User: An exposed leucine in a cysteine-rich loop marks this site on ferredoxin, with an aromatic-rich helix nearby.

The target sequence: MEQNFNVTIRLNGKTQTFSCSSDQTIISGAESAGIELPSSCCAGLCTTCAARLSEGKIDQPDAMGIKPELQDEGYVLLCVAYPRSDLSIEAGQEDALYEAQFGQYQK

The starting binder: GSLRERYEEMFERVRKVHRPRDEEVVEILREDMPELAEFLERNPKYIPAVVNQLLMVAFYGYDVEEFAERILKLFKMEGMERLAEAFRRRVLGQ

Modelled complex:
Amino acid sequence: MEQNFNVTIRLNGKTQTFSCSSDQTIISGAESAGIELPSSCCAGLCTTCAARLSEGKIDQPDAMGIKPELQDEGYVLLCVAYPRSDLSIEAGQEDALYEAQFGQYQK
Amino acid sequence: GSLRERYEEMFERVRKVHRPRDEEVVEILREDMPELAEFLERNPKYIPAVVNQLLMVAFYGYDVEEFAERILKLFKMEGMERLAEAFRRRVLGQ
């Protein structure tokens, strides 16, 4: 059954809260609430919409842009992530994810 | 040889480019995967996706066949079926 969860998102020092259905992606929920987040229409293959989950649970089976170990560490792709509880999220984490994923091989 | 061996030189070039930028990746692809380079020139919004997936293959050994199938989904999203068919034929040997 569809449920609605409260999502608290921090971006650039600003905190916003919106309701998001368990059947929609977090990006879609933010858009419906008029909240602008970094995104690209890349179906989970890129990291433009990368965020870090600090509280709650999500489901992101199509997050092909994040290696599984980093998903376990709380990295999420908001464009393909579905809420499974109330969430607390740090958005704008593309650079942090890139460094965690590839930094040791390219610097 | 394997599909990975066929493209190993391309992946070596990807590994050597510090923080690959959009144009650097497209130029690397132009030689070995020209259909993908053309796709990205027409649809630059997909460059971050392709760069990320190439790095996953190059550094983490992800399967090249699976990479190609993921890229073909992007072609289909834009309705570029003839270019997708040419890409599939070149990379997957169909």

What kind of evidence is there?

Model: Every structure and binding effect here is computed, not measured. Replacements are always in the binder, and the residues they touch are the target's.

User: Val14 in helix 1 grazes Gln106, and Leu55 in helix 4 rests on Tyr98 and Phe102. Is Val14Leu/Leu55Ser predicted to bind more strongly?

Model: No, it is predicted to bind more weakly. Leu14 makes no lasting contact, and Ser55 keeps only Phe102. A small polar side chain probably covers these rings poorly.

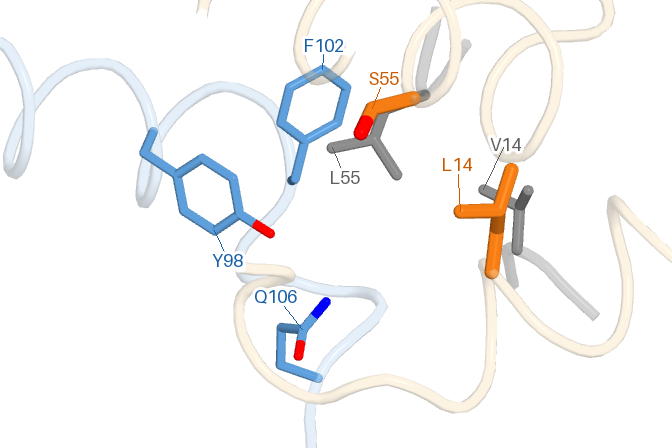
Leu55Ser and Val14Leu near Tyr98, Phe102 and Gln106, with old side chains gray, new ones orange and target residues blue. Each close-up shows one of several predicted models, with close polar atoms joined by dashes; only those that persist from model to model count as bonds in the text.

User: Ala49, also in helix 4, sits against Cys42, Leu45 and Cys46. Could Ala49Val/Leu55Pro cost the binder some grip?

Model: Yes, the predicted grip loosens. Val49 trades Cys42 for Cys41, and Pro55 loses Tyr98. Proline may distort the helix, or branched valine may crowd the target's loop.

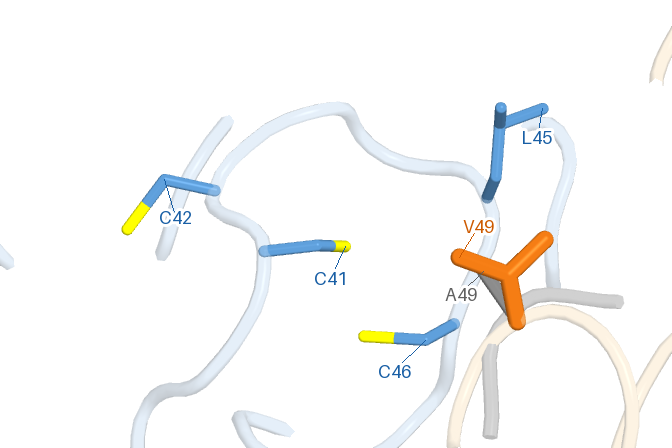
Ala49Val beside Cys41, Cys42, Leu45 and Cys46.

User: Tyr60 in helix 4 hydrogen-bonds to Lys67 and the Gln101 backbone, and lies against those residues, Phe102 and Tyr105. Phe75 in helix 5 has no lasting contact. Does Tyr60Leu/Phe75Met make a better or worse binder?

Model: A better one, by prediction, and it becomes the current lead. Leu60 keeps the packing without the hydrogen bonds, while Met75 stays off the target. Nonpolar contact may be enough here, though either replacement could explain the gain.

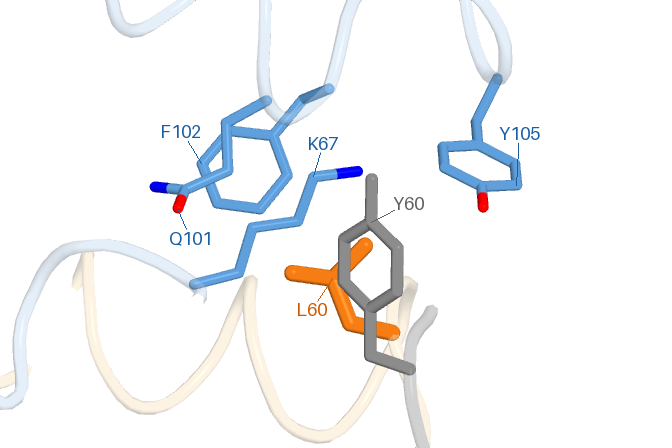
Tyr60Leu among Lys67, Gln101, Phe102 and Tyr105.

User: His18, in a loop, leans on Gln106, while Arg6 in helix 1 and Ile47 in helix 4 have no steady partner. Does Arg6Glu/His18Glu/Ile47Arg improve recognition?

Model: No, predicted recognition is about the same, so the current lead stays. Glu18 only brushes Gln106 and the others remain uninvolved, suggesting that the histidine's contact matters little.

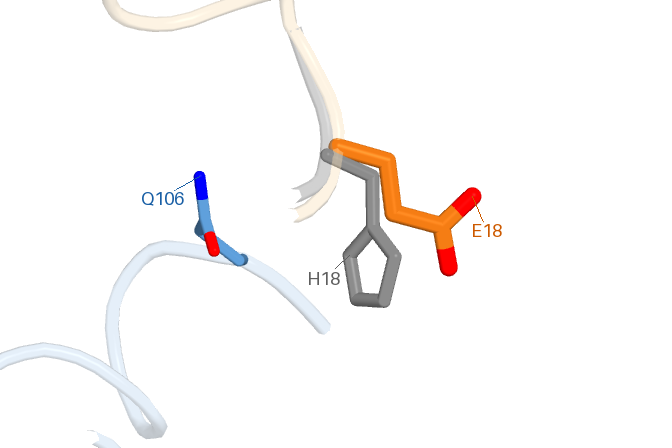
His18Glu near Gln106.

User: In the current lead, loop residue Arg19 forms a salt bridge with Asp95 and lies on Tyr98. Tyr46 in helix 4 touches Cys41, and Ala49 meets Cys41, Leu45 and Cys46. Should Arg19Gly/Tyr46Arg/Ala49Leu bind more strongly?

Model: No, weaker binding is predicted. Gly19 and Arg46 lose their contacts, and Leu49 loses Cys46. The missing charge pair and a poorer fit against the cysteine loop could both contribute.

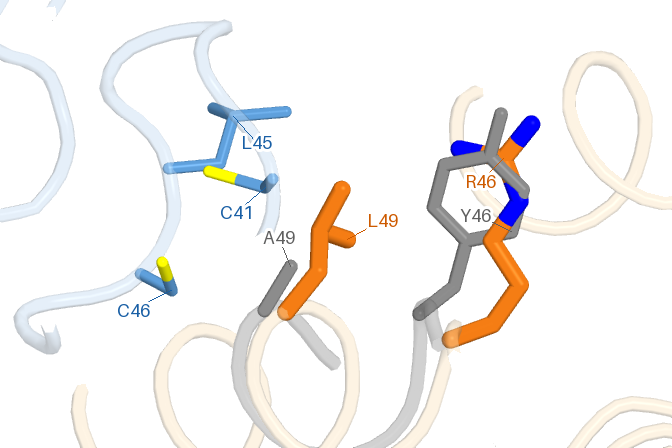
Ala49Leu and Tyr46Arg beside Cys41, Leu45 and Cys46.

User: Pro48 in helix 4 skims Ser40, Cys46 and Thr48, and Leu55 rests on Phe102. Could Pro48Ala/Leu55Lys cost some grip?

Model: No, the modelled grip stays about as before. Ala48 skims Cys46, while Lys55 keeps Phe102 and hydrogen-bonds to Tyr98. Lysine's long carbon chain probably stands in for leucine.

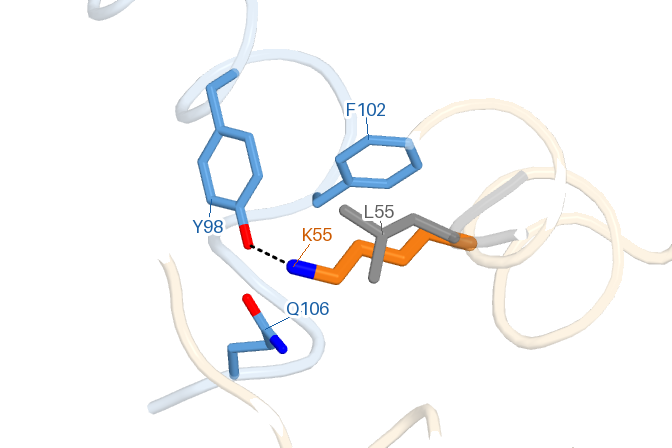
Leu55Lys with Tyr98, Phe102 and Gln106.

User: Met56 in helix 4 spans Met64, Gly65, Ile66 and Phe102, and Leu74 in helix 5 touches Leu45. With the lightly contacting Pro48 changed too, is Pro48Asn/Met56Ile/Leu74Asp better or worse?

Model: Much worse, in the predictions. Ile56 retains only Gly65, Asp74 leaves Leu45, and Asn48 just grazes Thr48. The binder's Gln53 also loses its bond to the Met64 backbone. Isoleucine's early branch may limit its reach, and aspartate is a poor partner for leucine.

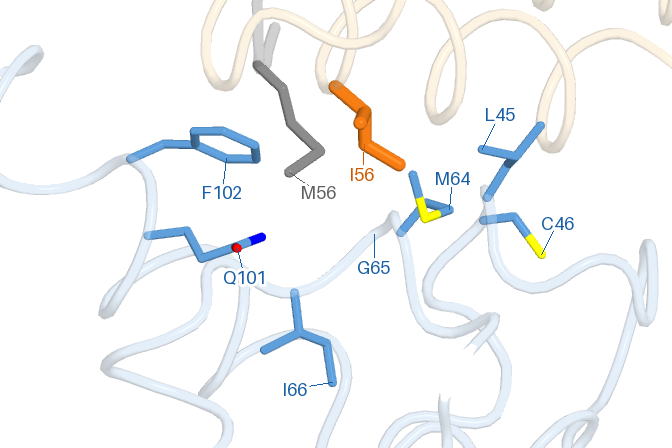
Met56Ile near Met64, Gly65, Ile66 and Phe102.

User: Loop residue Pro20 hardly reaches Tyr98, and Ile47 has no partner. Does Pro20Gly/Ile47Arg improve recognition?

Model: Yes, predicted recognition improves, making this the current lead. Neither new residue holds the target, but the binder's Arg19 now also packs against Asp95. Ile47Arg was part of a neutral mutant earlier, so glycine may be helping the loop settle, though that is untested alone.

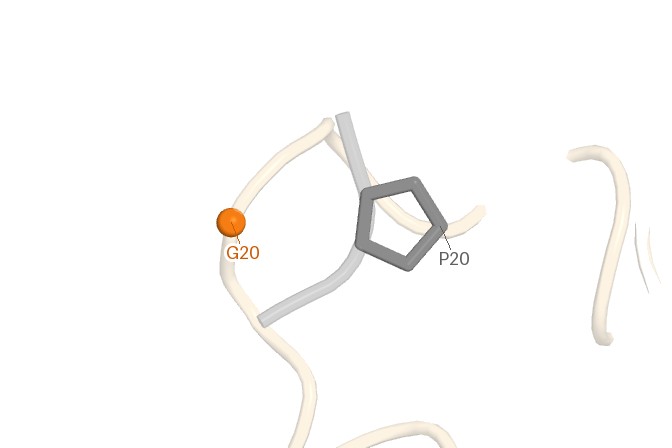
Pro20Gly, with the old binder laid onto the new pose and no target residue close enough to draw.

User: Arg19 pairs with Asp95, while Gln53 in helix 4 touches Leu45 and hydrogen-bonds to the backbones of Leu45 and Met64. Is Arg19Glu/Gln53Tyr expected to bind more strongly?

Model: No, it is expected to bind far more weakly. Glu19 makes only a backbone hydrogen bond to Tyr98, and Tyr53 touches Leu45 without glutamine's bonds. Like charges near Asp95 and the lost amide are both plausible causes.

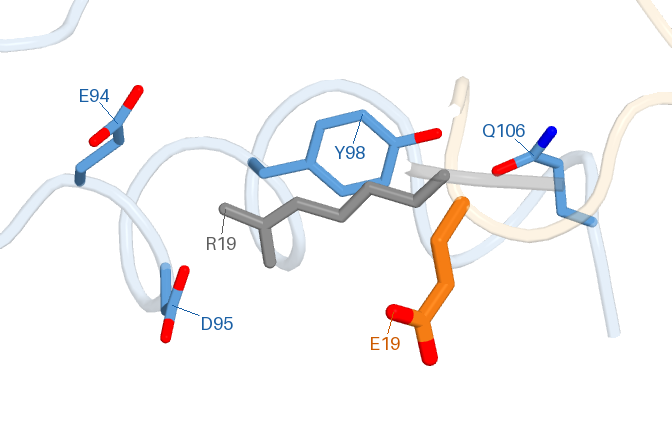
Arg19Glu near Glu94, Asp95 and Tyr98.

User: Arg6, Glu24 in helix 2 and Lys76 in helix 5 have no lasting target contacts. Could Arg6Glu/Glu24Arg/Lys76Glu cost some grip?

Model: No, the predicted grip is essentially unchanged. The reversed charges also stay off the target, which probably explains the tolerance.

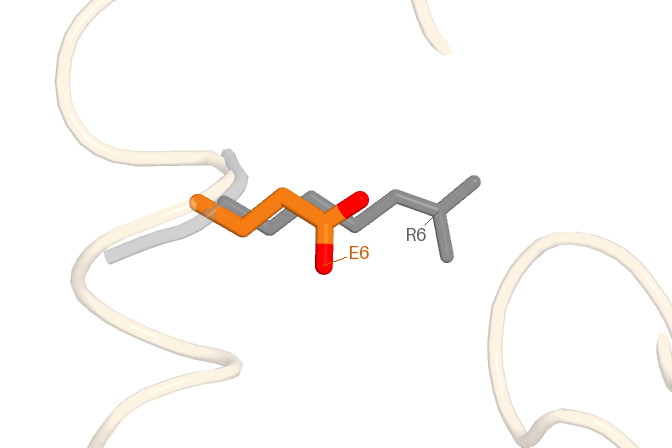
Arg6Glu, with no target residue near enough to show.

User: Asn52 in helix 4 hydrogen-bonds to the backbones of Leu45 and Gly65, while Ala49 and Gln53 also meet Leu45. Is Ala49Phe/Asn52Leu/Gln53Phe better or worse?

Model: Far worse, as modelled. Phe49 spreads over the cysteine loop, Leu52 touches Cys46, Thr47, Gly65 and Phe102, and Phe53 loses contact. The added nonpolar packing apparently cannot make up for leaving the target's backbone groups without their amide partners.

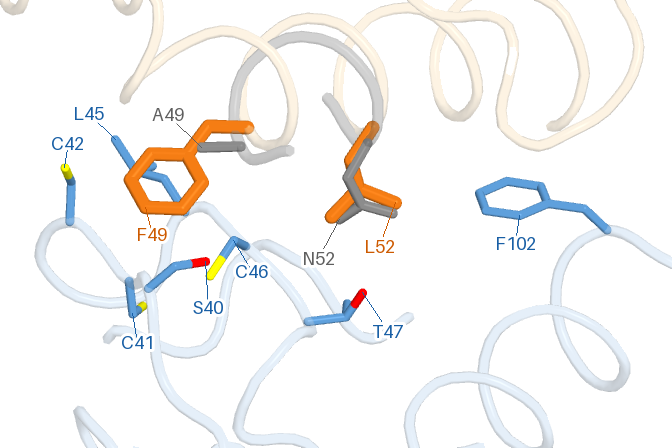
Asn52Leu and Ala49Phe near Cys41, Leu45, Cys46, Thr47 and Phe102.

User: Arg19 engages Asp95 and Tyr98, and Tyr46 touches Cys41. Does Arg19Phe/Tyr46His improve recognition?

Model: No, predicted recognition worsens. Phe19 keeps Tyr98 but cannot form the salt bridge, and the smaller His46 loses Cys41. Either loss could be responsible.

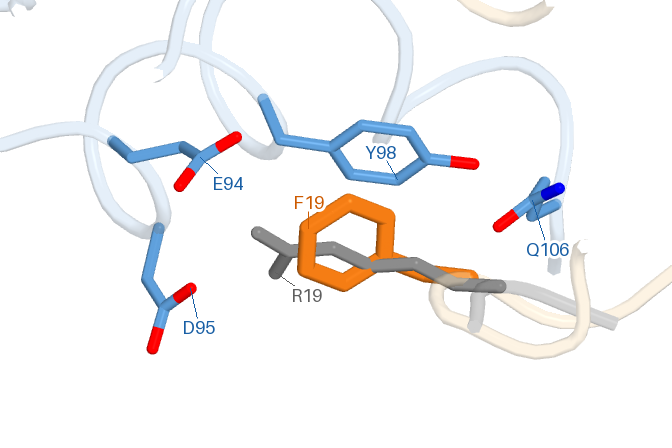
Arg19Phe near Asp95 and Tyr98.

User: In the current lead, Arg6, His18 and helix 1's Phe11 all lack steady contacts. Is Arg6Glu/Phe11Leu/His18Glu predicted to bind more strongly?

Model: Yes, stronger binding is predicted, and it becomes the current lead. None of the new residues holds the target, so contacts do not explain this. Both glutamates appeared in a neutral mutant, which hints at Leu11 without isolating it.

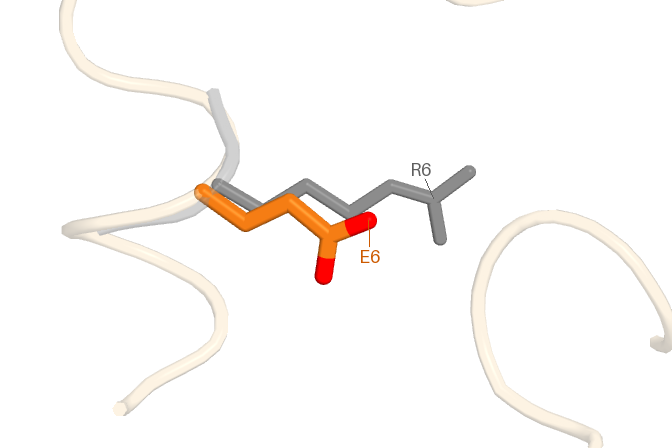
Arg6Glu, too far from the target for any of its residues to appear.

User: Ala49 meets Leu45 and Cys46. Phe59 in helix 4 lies on Phe102 and Tyr105, which Leu60 also touches along with Lys67 and Gln101. Could Ala49Arg/Phe59Asn/Leu60Gln cost some grip?

Model: Yes, the predicted grip loosens greatly. No reliable bound arrangement emerges, so new contacts cannot be read. Arginine may be too large for its spot, and small amides probably cover the aromatic patch poorly.

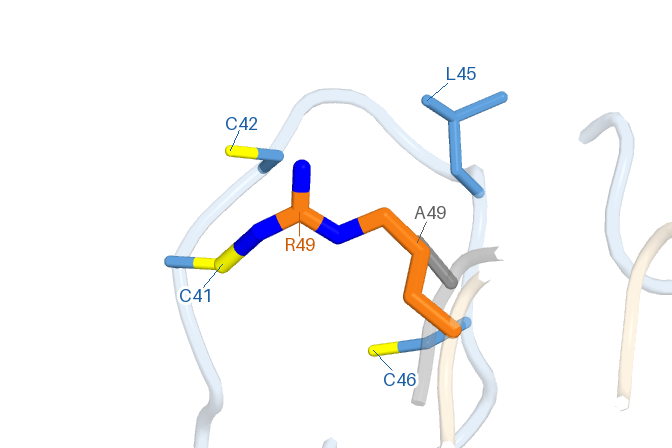
Ala49Arg with Cys41, Cys42, Leu45 and Cys46.

User: Arg19 still has its salt bridge, and Gln53 its bonds to the target's backbone. Is Arg19Tyr/Gln53His better or worse?

Model: It is predicted to be much worse. Tyr19 touches Asp95 and Tyr98, with a hydrogen bond to Asp95 in place of the charge pair. His53 touches Leu45 but makes no backbone bonds, so glutamine's reach and geometry may matter beyond polarity alone.

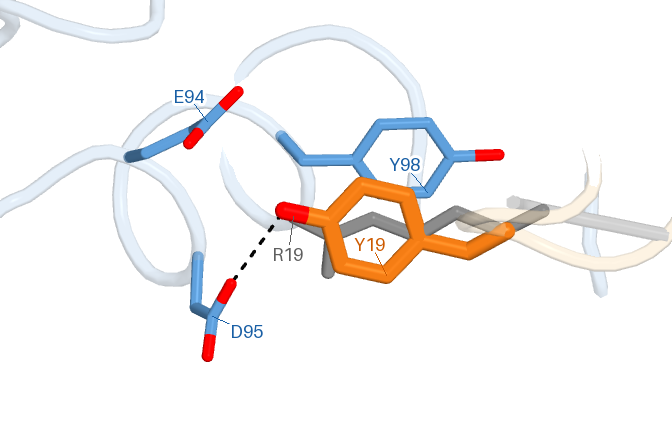
Arg19Tyr beside Glu94, Asp95 and Tyr98.

User: Leu55 covers Tyr98 and Phe102, and Met56 meets Gly65 and Phe102. Does Leu55Phe/Met56Leu improve recognition?

Model: No, computed recognition is comparable. Both keep those partners, and Leu56 picks up Gln101 as the binder's Leu60 lets it go. These hydrophobic side chains seem to do equivalent jobs.

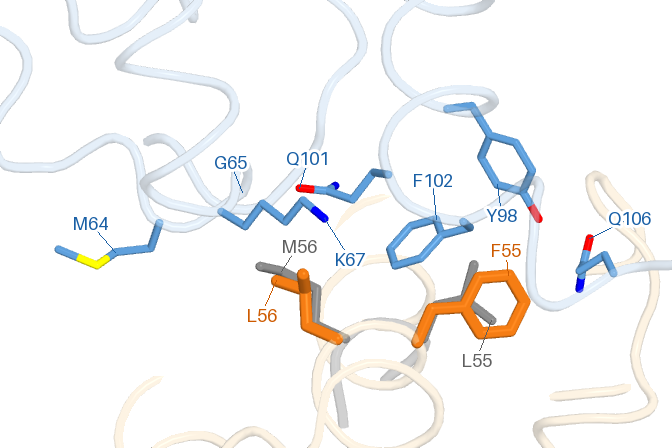
Met56Leu and Leu55Phe near Gly65, Tyr98, Gln101 and Phe102.

User: Ala49 touches Leu45 and Cys46, and Asn52 bridges the Leu45 and Gly65 backbones. Should Ala49Leu/Asn52Ser bind more strongly?

Model: No, far weaker binding is predicted. Leu49 keeps only Leu45, and Ser52 merely brushes Phe102. Serine is probably too short to bridge the target's loops, and leucine may hold them at a distance.

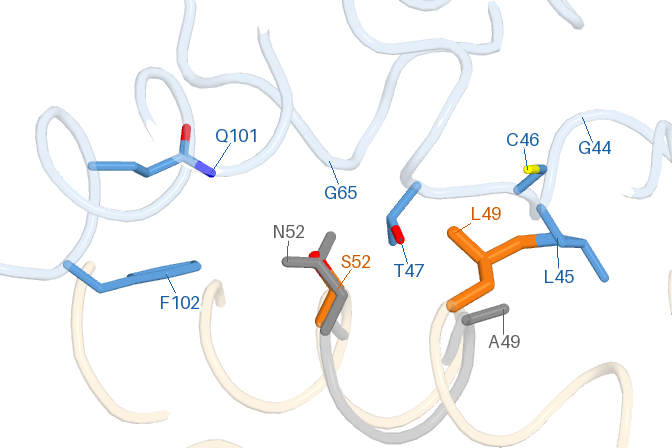
Ala49Leu and Asn52Ser near Leu45, Cys46, Gly65 and Phe102.

User: With Ala49 on Leu45 and Cys46, and Leu55 on Tyr98 and Phe102, could Ala49Pro/Leu55Tyr cost some grip?

Model: Yes, the modelled grip loosens sharply. Pro49 adds Cys42 and Tyr55 keeps both rings, but the binder's Asn52 loses its bond to Gly65. Since phenylalanine was tolerated at 55, proline shifting the helix is a reasonable suspect, though tyrosine's hydroxyl could contribute.

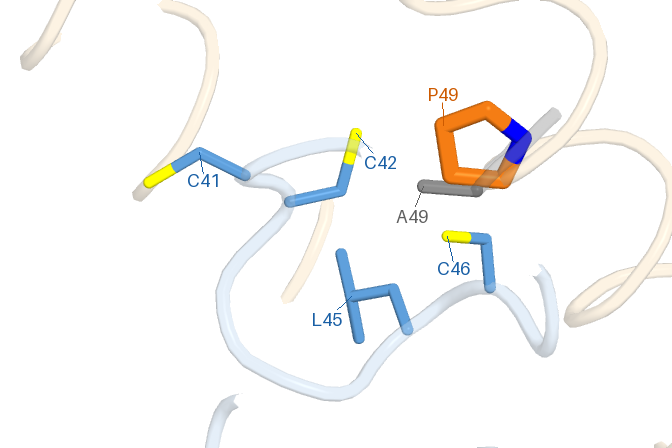
Ala49Pro beside Cys41, Cys42, Leu45 and Cys46.

User: Which design comes out best overall?

Model: The one carrying Arg6Glu/Phe11Leu/His18Glu/Pro20Gly/Ile47Arg/Tyr60Leu/Phe75Met. It is predicted to bind far better than the start, with a confidently modelled interface.

Its sequence: GSLREEYEEMLERVRKVERGRDEEVVEILREDMPELAEFLERNPKYRPAVVNQLLMVAFLGYDVEEFAERILKLMKMEGMERLAEAFRRRVLGQ

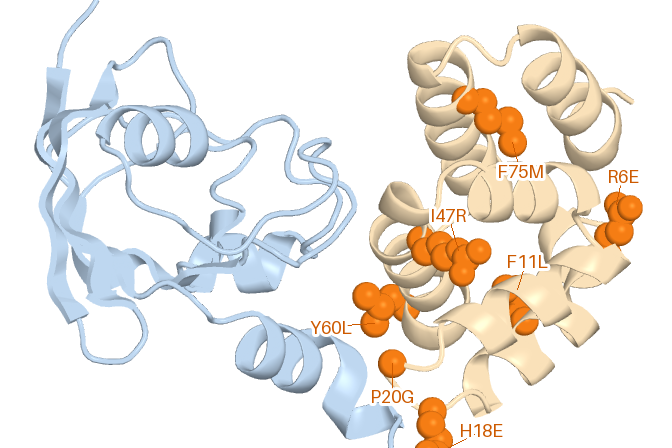
The whole final complex, with the target pale blue, the binder pale orange and side chains that differ from the start as orange spheres.

User: What does this target want from a binder?

Model: The predictions favor a helix that offers amides to the target's loop backbones and hydrophobic side chains to its aromatic rings. The binder's Asn52 and Gln53 bond to the backbones of Leu45, Gly65 and Met64. Its Leu55, Met56, Phe59 and Leu60 cover the patch formed by Tyr98, Phe102 and Tyr105, with phenylalanine or lysine tolerated at 55 and leucine at 56.

Around that core, they favor a small Ala49 against the cysteine loop, Tyr46 on Cys41, Arg70 and Leu74 on Leu45, and a positive Arg19 opposite Asp95.

Because replacements came in groups, individual blame is uncertain. Still, the predictions argue against losing the amides or the salt bridge, adding bulk at 49, putting proline at 49 or 55, and placing short polar side chains on the hydrophobic patches.